An aspartate in a loop of the target lay at the centre of this binding site, within reach of both antibody chains. The target was a MerR family transcriptional regulator from a Deltaproteobacteria bacterium, possibly a single domain of it, and the binder was an antibody Fv. Every structure and binding effect described here was predicted by computation, not measured.

Target sequence: MRFYSRTEIIKLLEIDDGFVEALEREDIVAPDAPARETGEFSEQMLERVRVAYNLVHDLEVNLPGVAIIVQMREEMSGLRHRLEGLLNDLRESSTDR

Starting Fv: VH: QVQLTESGPGLVAPSQSLSITCTVSGFSLTSYKVHWVRQPPGKGLEWLVVIYKDGDDSYNSALKSRLSISKDNSKSQVFLKMNSLQTDDTAMYYCARDNYFDYWGQGTTLTVSS VL: DIELTQSPATLSVTPGDSVSLSCRASQSIAMLVHWYQQKSHESPRLLIKYADELESGIPSRFSGSGSGTDFTLSINSVETEDFGMYFCQQSMRFPHTFGGGTKLEIK

Modelled complex:
């Protein structure tokens, strides 16, 4: 699993770290790397920053709205993953007959 | 007490290079990022470049081909170099700290004139 | 680039008046706006960070508001020391950009 420093996120997304700080103040992103890692943020946190930027910049969503949308997006992704896993289990059971 | 102080050549001929230094005190360059901002006489402010705590940098893309930034953490100095100077590079050059520029230097004047 | 448009360009007032200065962004920048005062022959001085956070040492007659694209710097009961230039700046995306400024001058 790869972890990103704050500077890596800033350069990858061409945003300033002030935006990342604003997201942290709203509890939308947080440093989630294990203490042994040199990076601060997981790929999940990088994706949250990317989505948050697009919501603010392109759709003029306020940061409380961003927090809700990011949370809902991740819950839906998790449910979709579990559903796909269940469908694959059912398919494999059918083929094993 | 936090201070930033710029120093530079003052007067430079066109097509030459600028080298200016920001000397900081009251904080460590490993703890804060530093920006360069310029202001032409009687005009507004233009952001140039930032150097981060870890030494990485981000440039104003309009000027990126002519700018470079570096620092020496042990000497508490940040260095700006600008190549191919033109008369419209005449301005006051400031260094400033953090994202919201809580501290600014007094500025150093650059005049580009033949 | 994110353009910041300040209005009015000049504001002539008498000490004791209350005023509001406008900064409008070409794209949403959330609350990532900072306000500076610059007097003649001086460096800019930070007044307000993150749209509404008053910087330590700045008089409480200064306040900021806004989010998204529309931001306001307010000065309650202008004092003679407040005359000068005021700039807004965005820190959401590179390049950082500044507004063109509002000159606050004595009527």
């Amino acid at each position: 699993m790869r972890f990103y420093s704050r500077t890596e996120i800033i350069k990858l997304l061409e945003i300033d770290d002030g935006f990342v700080e604003a997201l942290e103040r709203e509890d939308i992103v947080a440093p989630d790397a294990p203490a042994r890692e040199t990076g601060e943020f997981s790929e999940q946190m990088l994706e949250r920053v990317r989505v948050a930027y697009n919501l603010v910049h392109d759709l003029e969503v306020n940061l409380p709205g961003v927090a809700i949308i990011v949370q809902m997006r991740e819950e839906m992704s998790g449910l979709r993953h579990r559903l796909e896993g269940l469908l694959n289990d059912l398919r494999e059971s059918s083929t094993d007959r | 007490q936090v201070q930033l102080t710029e120093s530079g050549p003052g007067l430079v001929a066109p097509s030459q290079s600028l080298s200016i230094t920001c000397t900081v005190s009251g904080f460590s360059l490993t703890s804060y990022k530093v920006h360069w901002v310029r202001q032409p006489p009687g005009k507004g402010l233009e952001w140039l470049v930032v150097i981060y705590k870890d030494g990485d940098d981000s440039y104003n893309s309009a000027l990126k081909s002519r700018l470079s930034i570096s620092k020496d953490n042990s000497k508490s100095q940040v260095f700006l170099k600008m190549n191919s100077l033109q008369t419209d590079d005449t301005a006051m050059y400031y260094c400033a700290r953090d994202n919201y520029f809580d501290y600014w230097g007094q500025g150093t004047t650059l005049t580009v004139s033949s | 680039d994110i353009e910041l448009t300040q209005s009015p360009a000049t504001l002539s007032v008498t000490p004791g008046d209350s005023v509001s200065l406008s900064c409008r962004a070409s794209q949403s920048i959330a609350m990532l706006v900072h306000w500076y005062q610059q007097k003649s022959h001086e460096s800019p001085r930070l007044l307000i960070k993150y749209a509404d956070e008053l910087e330590s040492g700045i008089p409480s007659r200064f306040s900021g508001s806004g989010s998204g694209t529309d931001f306001t710097l307010s000065i309650n009961s202008v004092e003679t020391e407040d005359f000068g230039m005021y700039f807004c700046q965005q820190s959401m995306r590179f390049p950082h950009t500044f507004g063109g400024g509002t000159k606050l001058e004595i009527k």

Numbering runs sequentially along each chain, without an antibody numbering scheme. The central aspartate, target Asp16, had acidic neighbours in Glu14, Asp17 and Glu21. The heavy chain reached target Thr7, Ile10 and Lys11, while the light chain covered Phe19, Tyr53, Val56 and Leu63. Each mutant was made from, and compared with, the best design so far, called the reference.

## Mutant 1: light-chain 30 and 91

Light-chain Ala30 to Pro in CDR-L1 was paired with Ser91 to Lys in CDR-L3. The old residues grazed target Val56 and Asp16, respectively. This variant was predicted to be a far weaker binder than the reference. No reliable pose emerged, so the contacts offered no explanation.

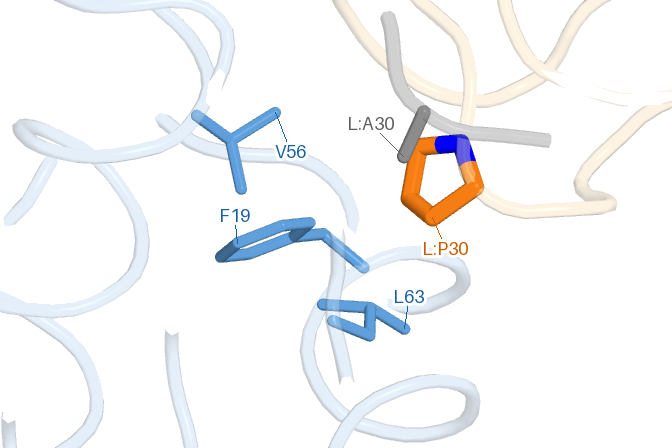
Light-chain Ala30 to Pro beside target Phe19, Val56 and Leu63, with the old side chain gray, the new one orange and target residues blue. Each close-up shows one of several predicted models, with close polar atoms joined by dashes; the description keeps to bonds found in a majority of the models.

## Mutant 2: light-chain 93 and 94

In light-chain CDR-L3, Arg93 to Lys came with Phe94 to Leu. The arginine had a salt bridge to target Glu14 and a hydrogen bond to Tyr53, and the phenylalanine lay against target Ile10, Ile15 and Asp16. With these changes applied, predicted binding stayed about flat. Both new side chains only brushed the target, suggesting that the old contacts were less essential than they looked.

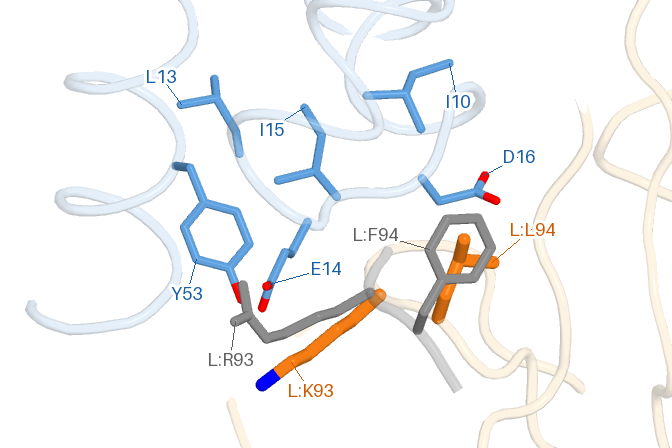
Light-chain Arg93 to Lys and Phe94 to Leu near target Ile10, Glu14, Ile15, Asp16 and Tyr53.

## Mutant 3: light-chain 28 and 50

Light-chain Ser28 to Arg in CDR-L1 accompanied Tyr50 to Phe in CDR-L2. The serine had hydrogen-bonded to the backbone of target Val56 and touched Glu60, while the tyrosine hydrogen-bonded to target Glu21. The mutant was computed to bind more weakly than the reference. Both hydroxyls were gone, but without a dependable pose the cause remained unclear.

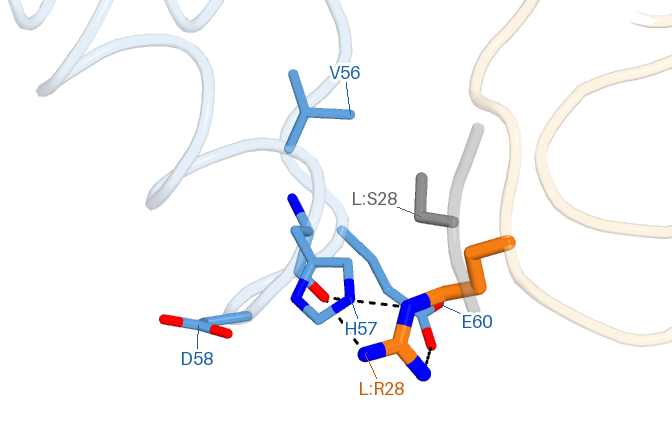
Light-chain Ser28 to Arg near target Val56, His57, Asp58 and Glu60.

## Mutant 4: light-chain 28 and 50 again

The same hydrogen-bonding residues were changed differently: light-chain Ser28 to Pro and Tyr50 to Arg. With these installed, the model gave a roughly equivalent binder. The proline rested on target Val56 and Glu60, and the arginine lay against target Arg25 despite their like charges. Heavy-chain Asn99 switched its hydrogen bond from target Asp17 to Glu21. Neither hydroxyl therefore seemed indispensable.

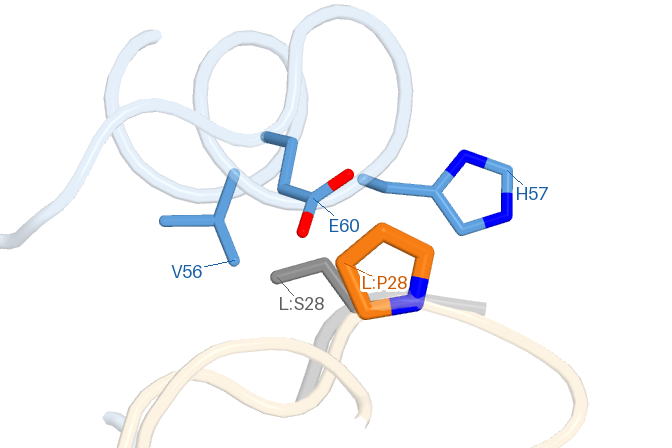
Light-chain Ser28 to Pro near target Val56, His57 and Glu60.

## Mutant 5: heavy-chain 33 and light-chain 31

Heavy-chain Lys33 to Gln in CDR-H1 was combined with light-chain Met31 to Asn in CDR-L1. The lysine had formed salt bridges with target Asp16 and Asp17, and the methionine touched target Ala22 and Leu63. When these were introduced, predicted binding improved, and both were carried into the new reference.

The glutamine hydrogen-bonded to target Asp17, while the asparagine made only faint contact. Heavy-chain Asn99 gained target Gly18 and Glu21, and light-chain Ala30 settled against target Val56. Shedding long side chains may have let the loops seat better, though neither change could be credited alone.

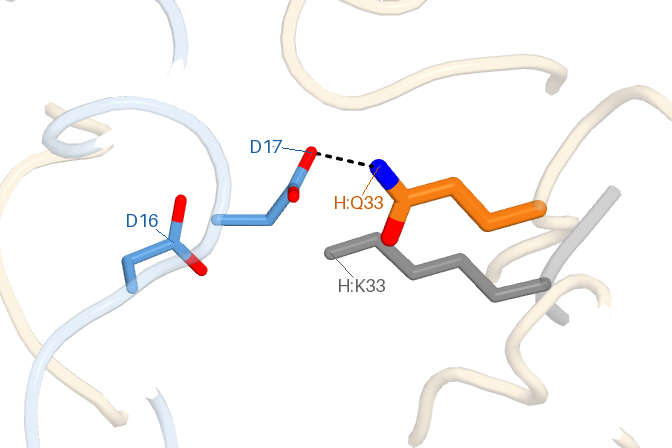
Heavy-chain Lys33 to Gln beside target Asp16 and Asp17.

## Mutant 6: heavy-chain 31 and light-chain 52

Heavy-chain Ser31 to Asp in CDR-H1 and light-chain Asp52 to Thr in CDR-L2 replaced residues with no lasting target contact. The pair did essentially nothing to predicted binding. The new residues also stayed clear of the target, which probably explained the indifference.

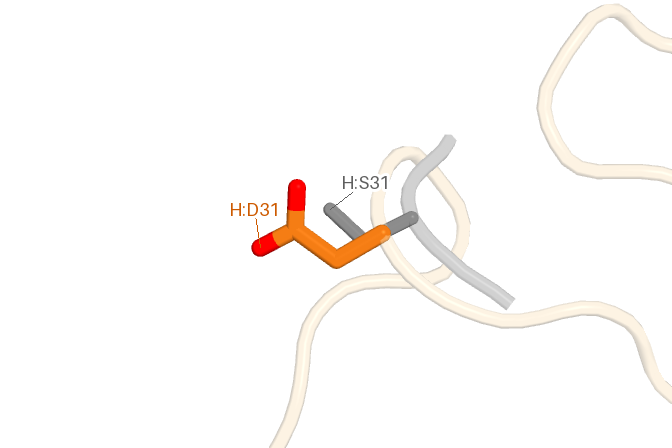
Heavy-chain Ser31 to Asp, with no target residue near enough to draw.

## Mutant 7: heavy-chain 99 and light-chain 32

Heavy-chain Asn99 to Tyr in CDR-H3 joined light-chain Leu32 to Ile in CDR-L1. The asparagine had hydrogen-bonded to target Asp17 and Glu21, and the leucine covered target Gly18, Phe19 and Ala22. This variant was much like the reference in predicted binding. The tyrosine lay across target Asp17, Gly18 and Glu21, and the isoleucine retained Phe19 and Ala22. Packing may have compensated for the lost hydrogen bonds.

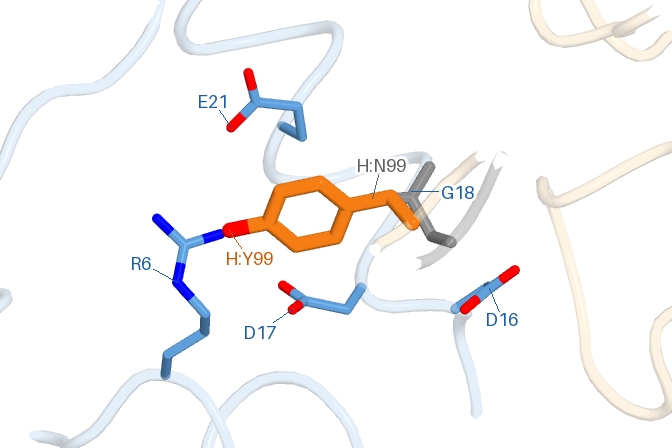
Heavy-chain Asn99 to Tyr near target Asp17, Gly18 and Glu21.

## Mutant 8: heavy-chain 33 and light-chain 92

Heavy-chain Gln33 to Glu came with light-chain Met92 to Leu in CDR-L3. The glutamine had hydrogen-bonded to target Asp17, and the methionine nestled against target Phe19, Tyr53 and Val56. With these applied, predicted binding went down. The glutamate put a negative charge beside Asp17, and the leucine kept the backbone hydrogen bond to target Asp16 but no longer reached Val56. Repulsion, lost packing or both could have been responsible.

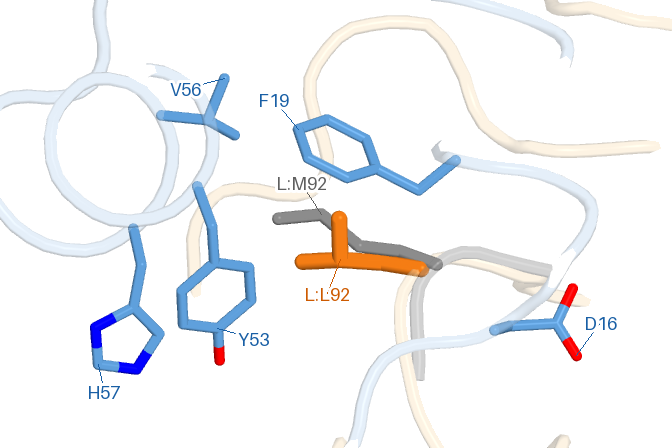
Light-chain Met92 to Leu among target Asp16, Phe19, Tyr53 and Val56.

## Mutant 9: heavy-chain 31 and light-chain 96

Heavy-chain Ser31 to Asp returned, now with light-chain His96 to Thr in CDR-L3. The serine had no stable contact, whereas the histidine pressed on target Asp16 and hydrogen-bonded to it. The mutant was computed to bind far more strongly and became the reference, keeping both changes.

The threonine only skimmed Asp16, and heavy-chain Gln33 lost its hydrogen bond to target Asp17. However, light-chain Ser91 and Phe94 gained backbone-to-backbone hydrogen bonds with target Phe19 and Glu14, respectively. A smaller residue at position 96 may have let CDR-L3 settle closer. Heavy-chain Asp31 still touched nothing and had been part of a neutral pair in mutant 6, making the threonine the likelier cause.

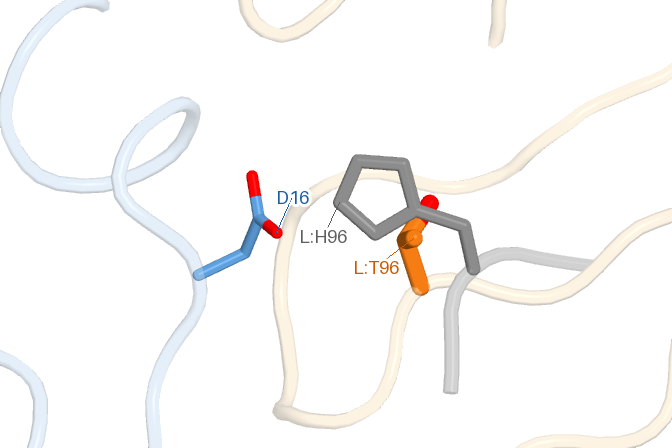
Light-chain His96 to Thr beside target Asp16.

## Mutant 10: heavy-chain 52 and 56

In heavy-chain CDR-H2, Tyr52 to Arg was paired with Asp56 to Lys. The tyrosine had rested on target Thr7 and Ile10, while the aspartate touched Thr7 and formed a salt bridge with target Lys11. With these installed, the model gave a far inferior binder. The arginine sat near the like-charged Lys11, and the new lysine lost contact. Positive charge probably suited this corner poorly, and the aromatic packing had gone too.

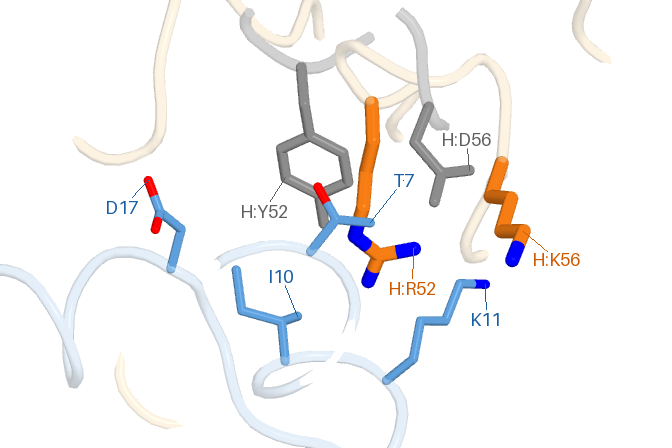
Heavy-chain Tyr52 to Arg and Asp56 to Lys near target Thr7, Ile10 and Lys11.

## Mutant 11: heavy-chain 58 and light-chain 30

Heavy-chain Ser58 to Glu in CDR-H2 accompanied light-chain Ala30 to Asp. The serine had grazed target Lys11, and the alanine fitted against target Val56 and Leu63. When these were introduced, predicted binding was greatly weakened. The glutamate touched Lys11, and the aspartate hydrogen-bonded to the Leu63 backbone but left Val56. Heavy-chain Tyr52 also lost target Ile10. A carboxylate on that hydrophobic patch was a plausible liability.

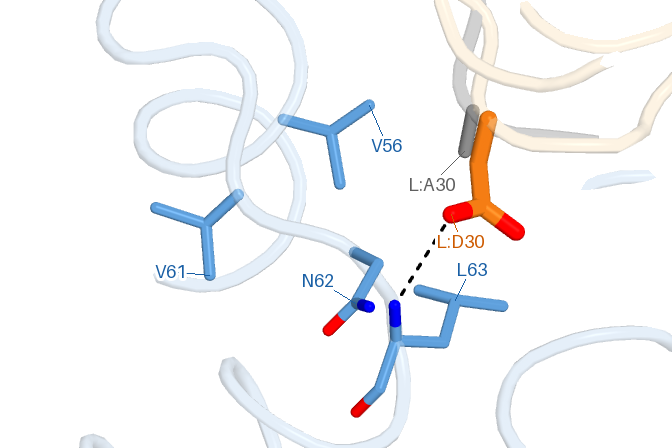
Light-chain Ala30 to Asp near target Val56, Val61, Asn62 and Leu63.

## Mutant 12: heavy-chain 58 and light-chain 91

Heavy-chain Ser58 to Met came with light-chain Ser91 to Thr. The former serine brushed target Lys11, and the latter shared a backbone hydrogen bond with target Phe19. The pair had almost no effect on predicted binding. The methionine leaned on Lys11, and the threonine added contact with target Asp16. Its backbone bond survived, which may explain the tolerance.

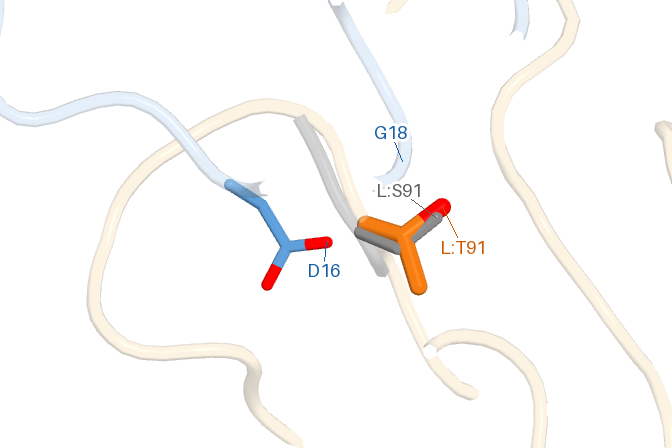
Light-chain Ser91 to Thr near target Asp16 and Gly18.

## Mutant 13: heavy-chain 52 and light-chain 94

Heavy-chain Tyr52 to Met was combined with light-chain Phe94 to Gly. The tyrosine had covered target Thr7 and Ile10, and the phenylalanine target Glu14 and Ile15. This variant was a weaker binder in the prediction. The methionine touched target Asp17 instead, and heavy-chain Asp54 lost its hydrogen bond to Thr7. The glycine kept only the backbone bond to Glu14. Lost packing at either position was a likely cost.

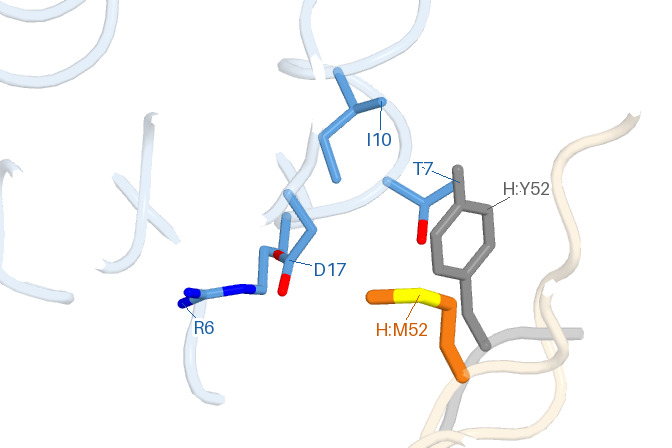
Heavy-chain Tyr52 to Met near target Thr7, Ile10 and Asp17.

## Mutant 14: heavy-chain 56 and light-chain 94

Heavy-chain Asp56 to Ile joined light-chain Phe94 to Met, replacing the salt-bridge partner of target Lys11 and the ring over target Glu14 and Ile15. With these applied, predicted binding stayed about level. The isoleucine still touched target Thr7, while the methionine kept the backbone bond to Glu14 and met target Asp16. Neither the salt bridge nor the ring appeared essential.

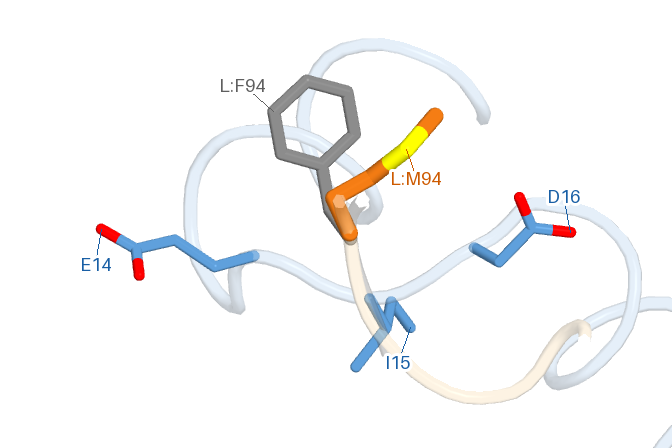
Light-chain Phe94 to Met near target Glu14, Ile15 and Asp16.

## Mutant 15: light-chain 30 and 96

Light-chain Ala30 to Ser was paired with Thr96 to Arg. The alanine had sat against target Val56 and Leu63, and the threonine skimmed target Asp16. The mutant was computed to bind far more weakly. The arginine formed a salt bridge with Asp16, but the serine scarcely touched the hydrophobic patch. Renewed bulk at position 96, polarity at position 30, or both may have outweighed the charge pairing.

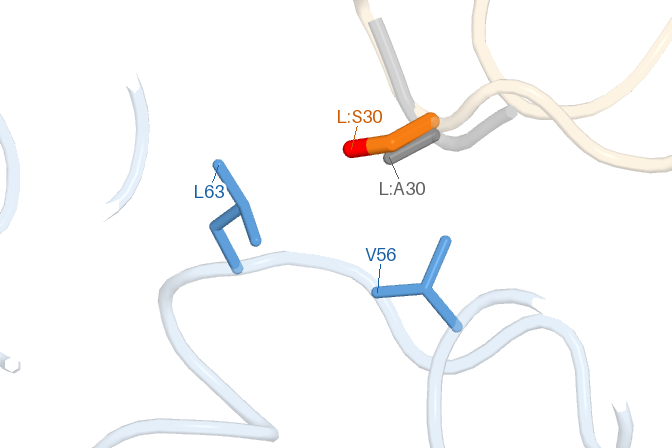
Light-chain Ala30 to Ser near target Val56 and Leu63.

## Mutant 16: heavy-chain 54 and light-chain 30

Heavy-chain Asp54 to Asn in CDR-H2 came with light-chain Ala30 to Val. The aspartate had hydrogen-bonded to target Thr7, and the alanine touched target Val56 and Leu63. With these installed, the model gave a much poorer binder. Both new residues preserved those contacts, yet light-chain Ser28 lost its bond to the Val56 backbone, light-chain Gln27 stopped packing against target His57, and heavy-chain Tyr52 left target Ile10. The branched valine may have nudged CDR-L1 away, although the lost heavy-chain charge could also have mattered.

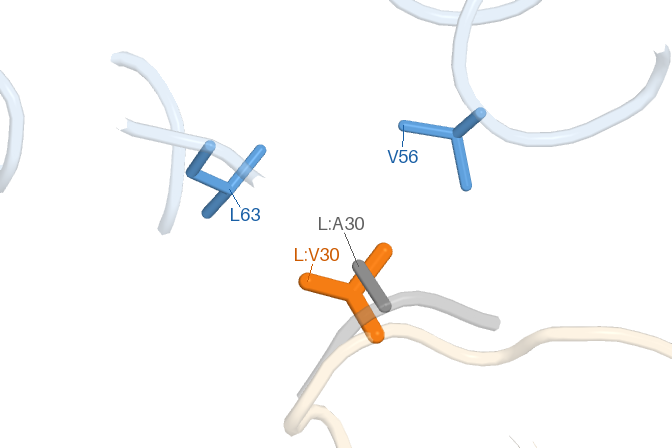
Light-chain Ala30 to Val near target Val56 and Leu63.

## The best design and what the target favoured

Mutant 9 was the overall best, predicted to bind far better than the starting Fv, with a confidently modelled interface. It carried heavy-chain Ser31 to Asp and Lys33 to Gln, and light-chain Met31 to Asn and His96 to Thr.

Final Fv: VH: QVQLTESGPGLVAPSQSLSITCTVSGFSLTDYQVHWVRQPPGKGLEWLVVIYKDGDDSYNSALKSRLSISKDNSKSQVFLKMNSLQTDDTAMYYCARDNYFDYWGQGTTLTVSS VL: DIELTQSPATLSVTPGDSVSLSCRASQSIANLVHWYQQKSHESPRLLIKYADELESGIPSRFSGSGSGTDFTLSINSVETEDFGMYFCQQSMRFPTTFGGGTKLEIK

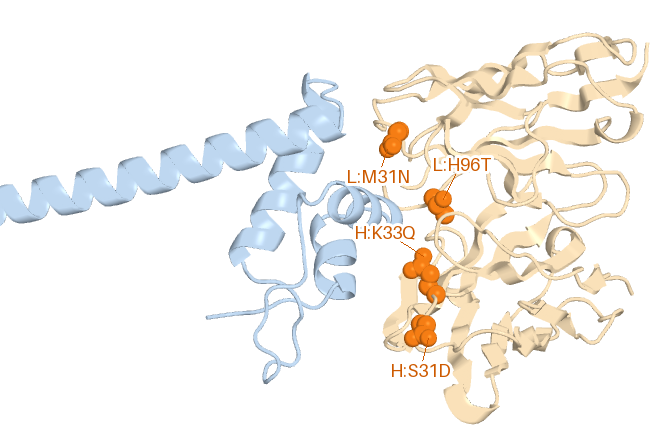
The final complex, with the target pale blue, the binder pale orange and side chains that differ from the start as orange spheres.

The predictions favoured a close backbone fit between light-chain residues 91, 92 and 94 and target Phe19, Asp16 and Glu14. Around target Asp16 and Asp17, they preferred modest, neutral side chains, threonine at light-chain 96 and glutamine at heavy-chain 33, over salt-bridging ones. Hydrophobic contact came from light-chain Met92 on target Phe19, Tyr53 and Val56, light-chain Ala30 on target Val56 and Leu63, and heavy-chain Tyr52 on target Thr7 and Ile10. Light-chain 94 accepted leucine or methionine as well as phenylalanine.

Since changes always came in pairs, the warnings remain inferences. The predictions argued against replacing light-chain Ala30 or heavy-chain Tyr52, putting bulk at light-chain 96, and placing negative charge at heavy-chain 33 or positive charge beside target Lys11.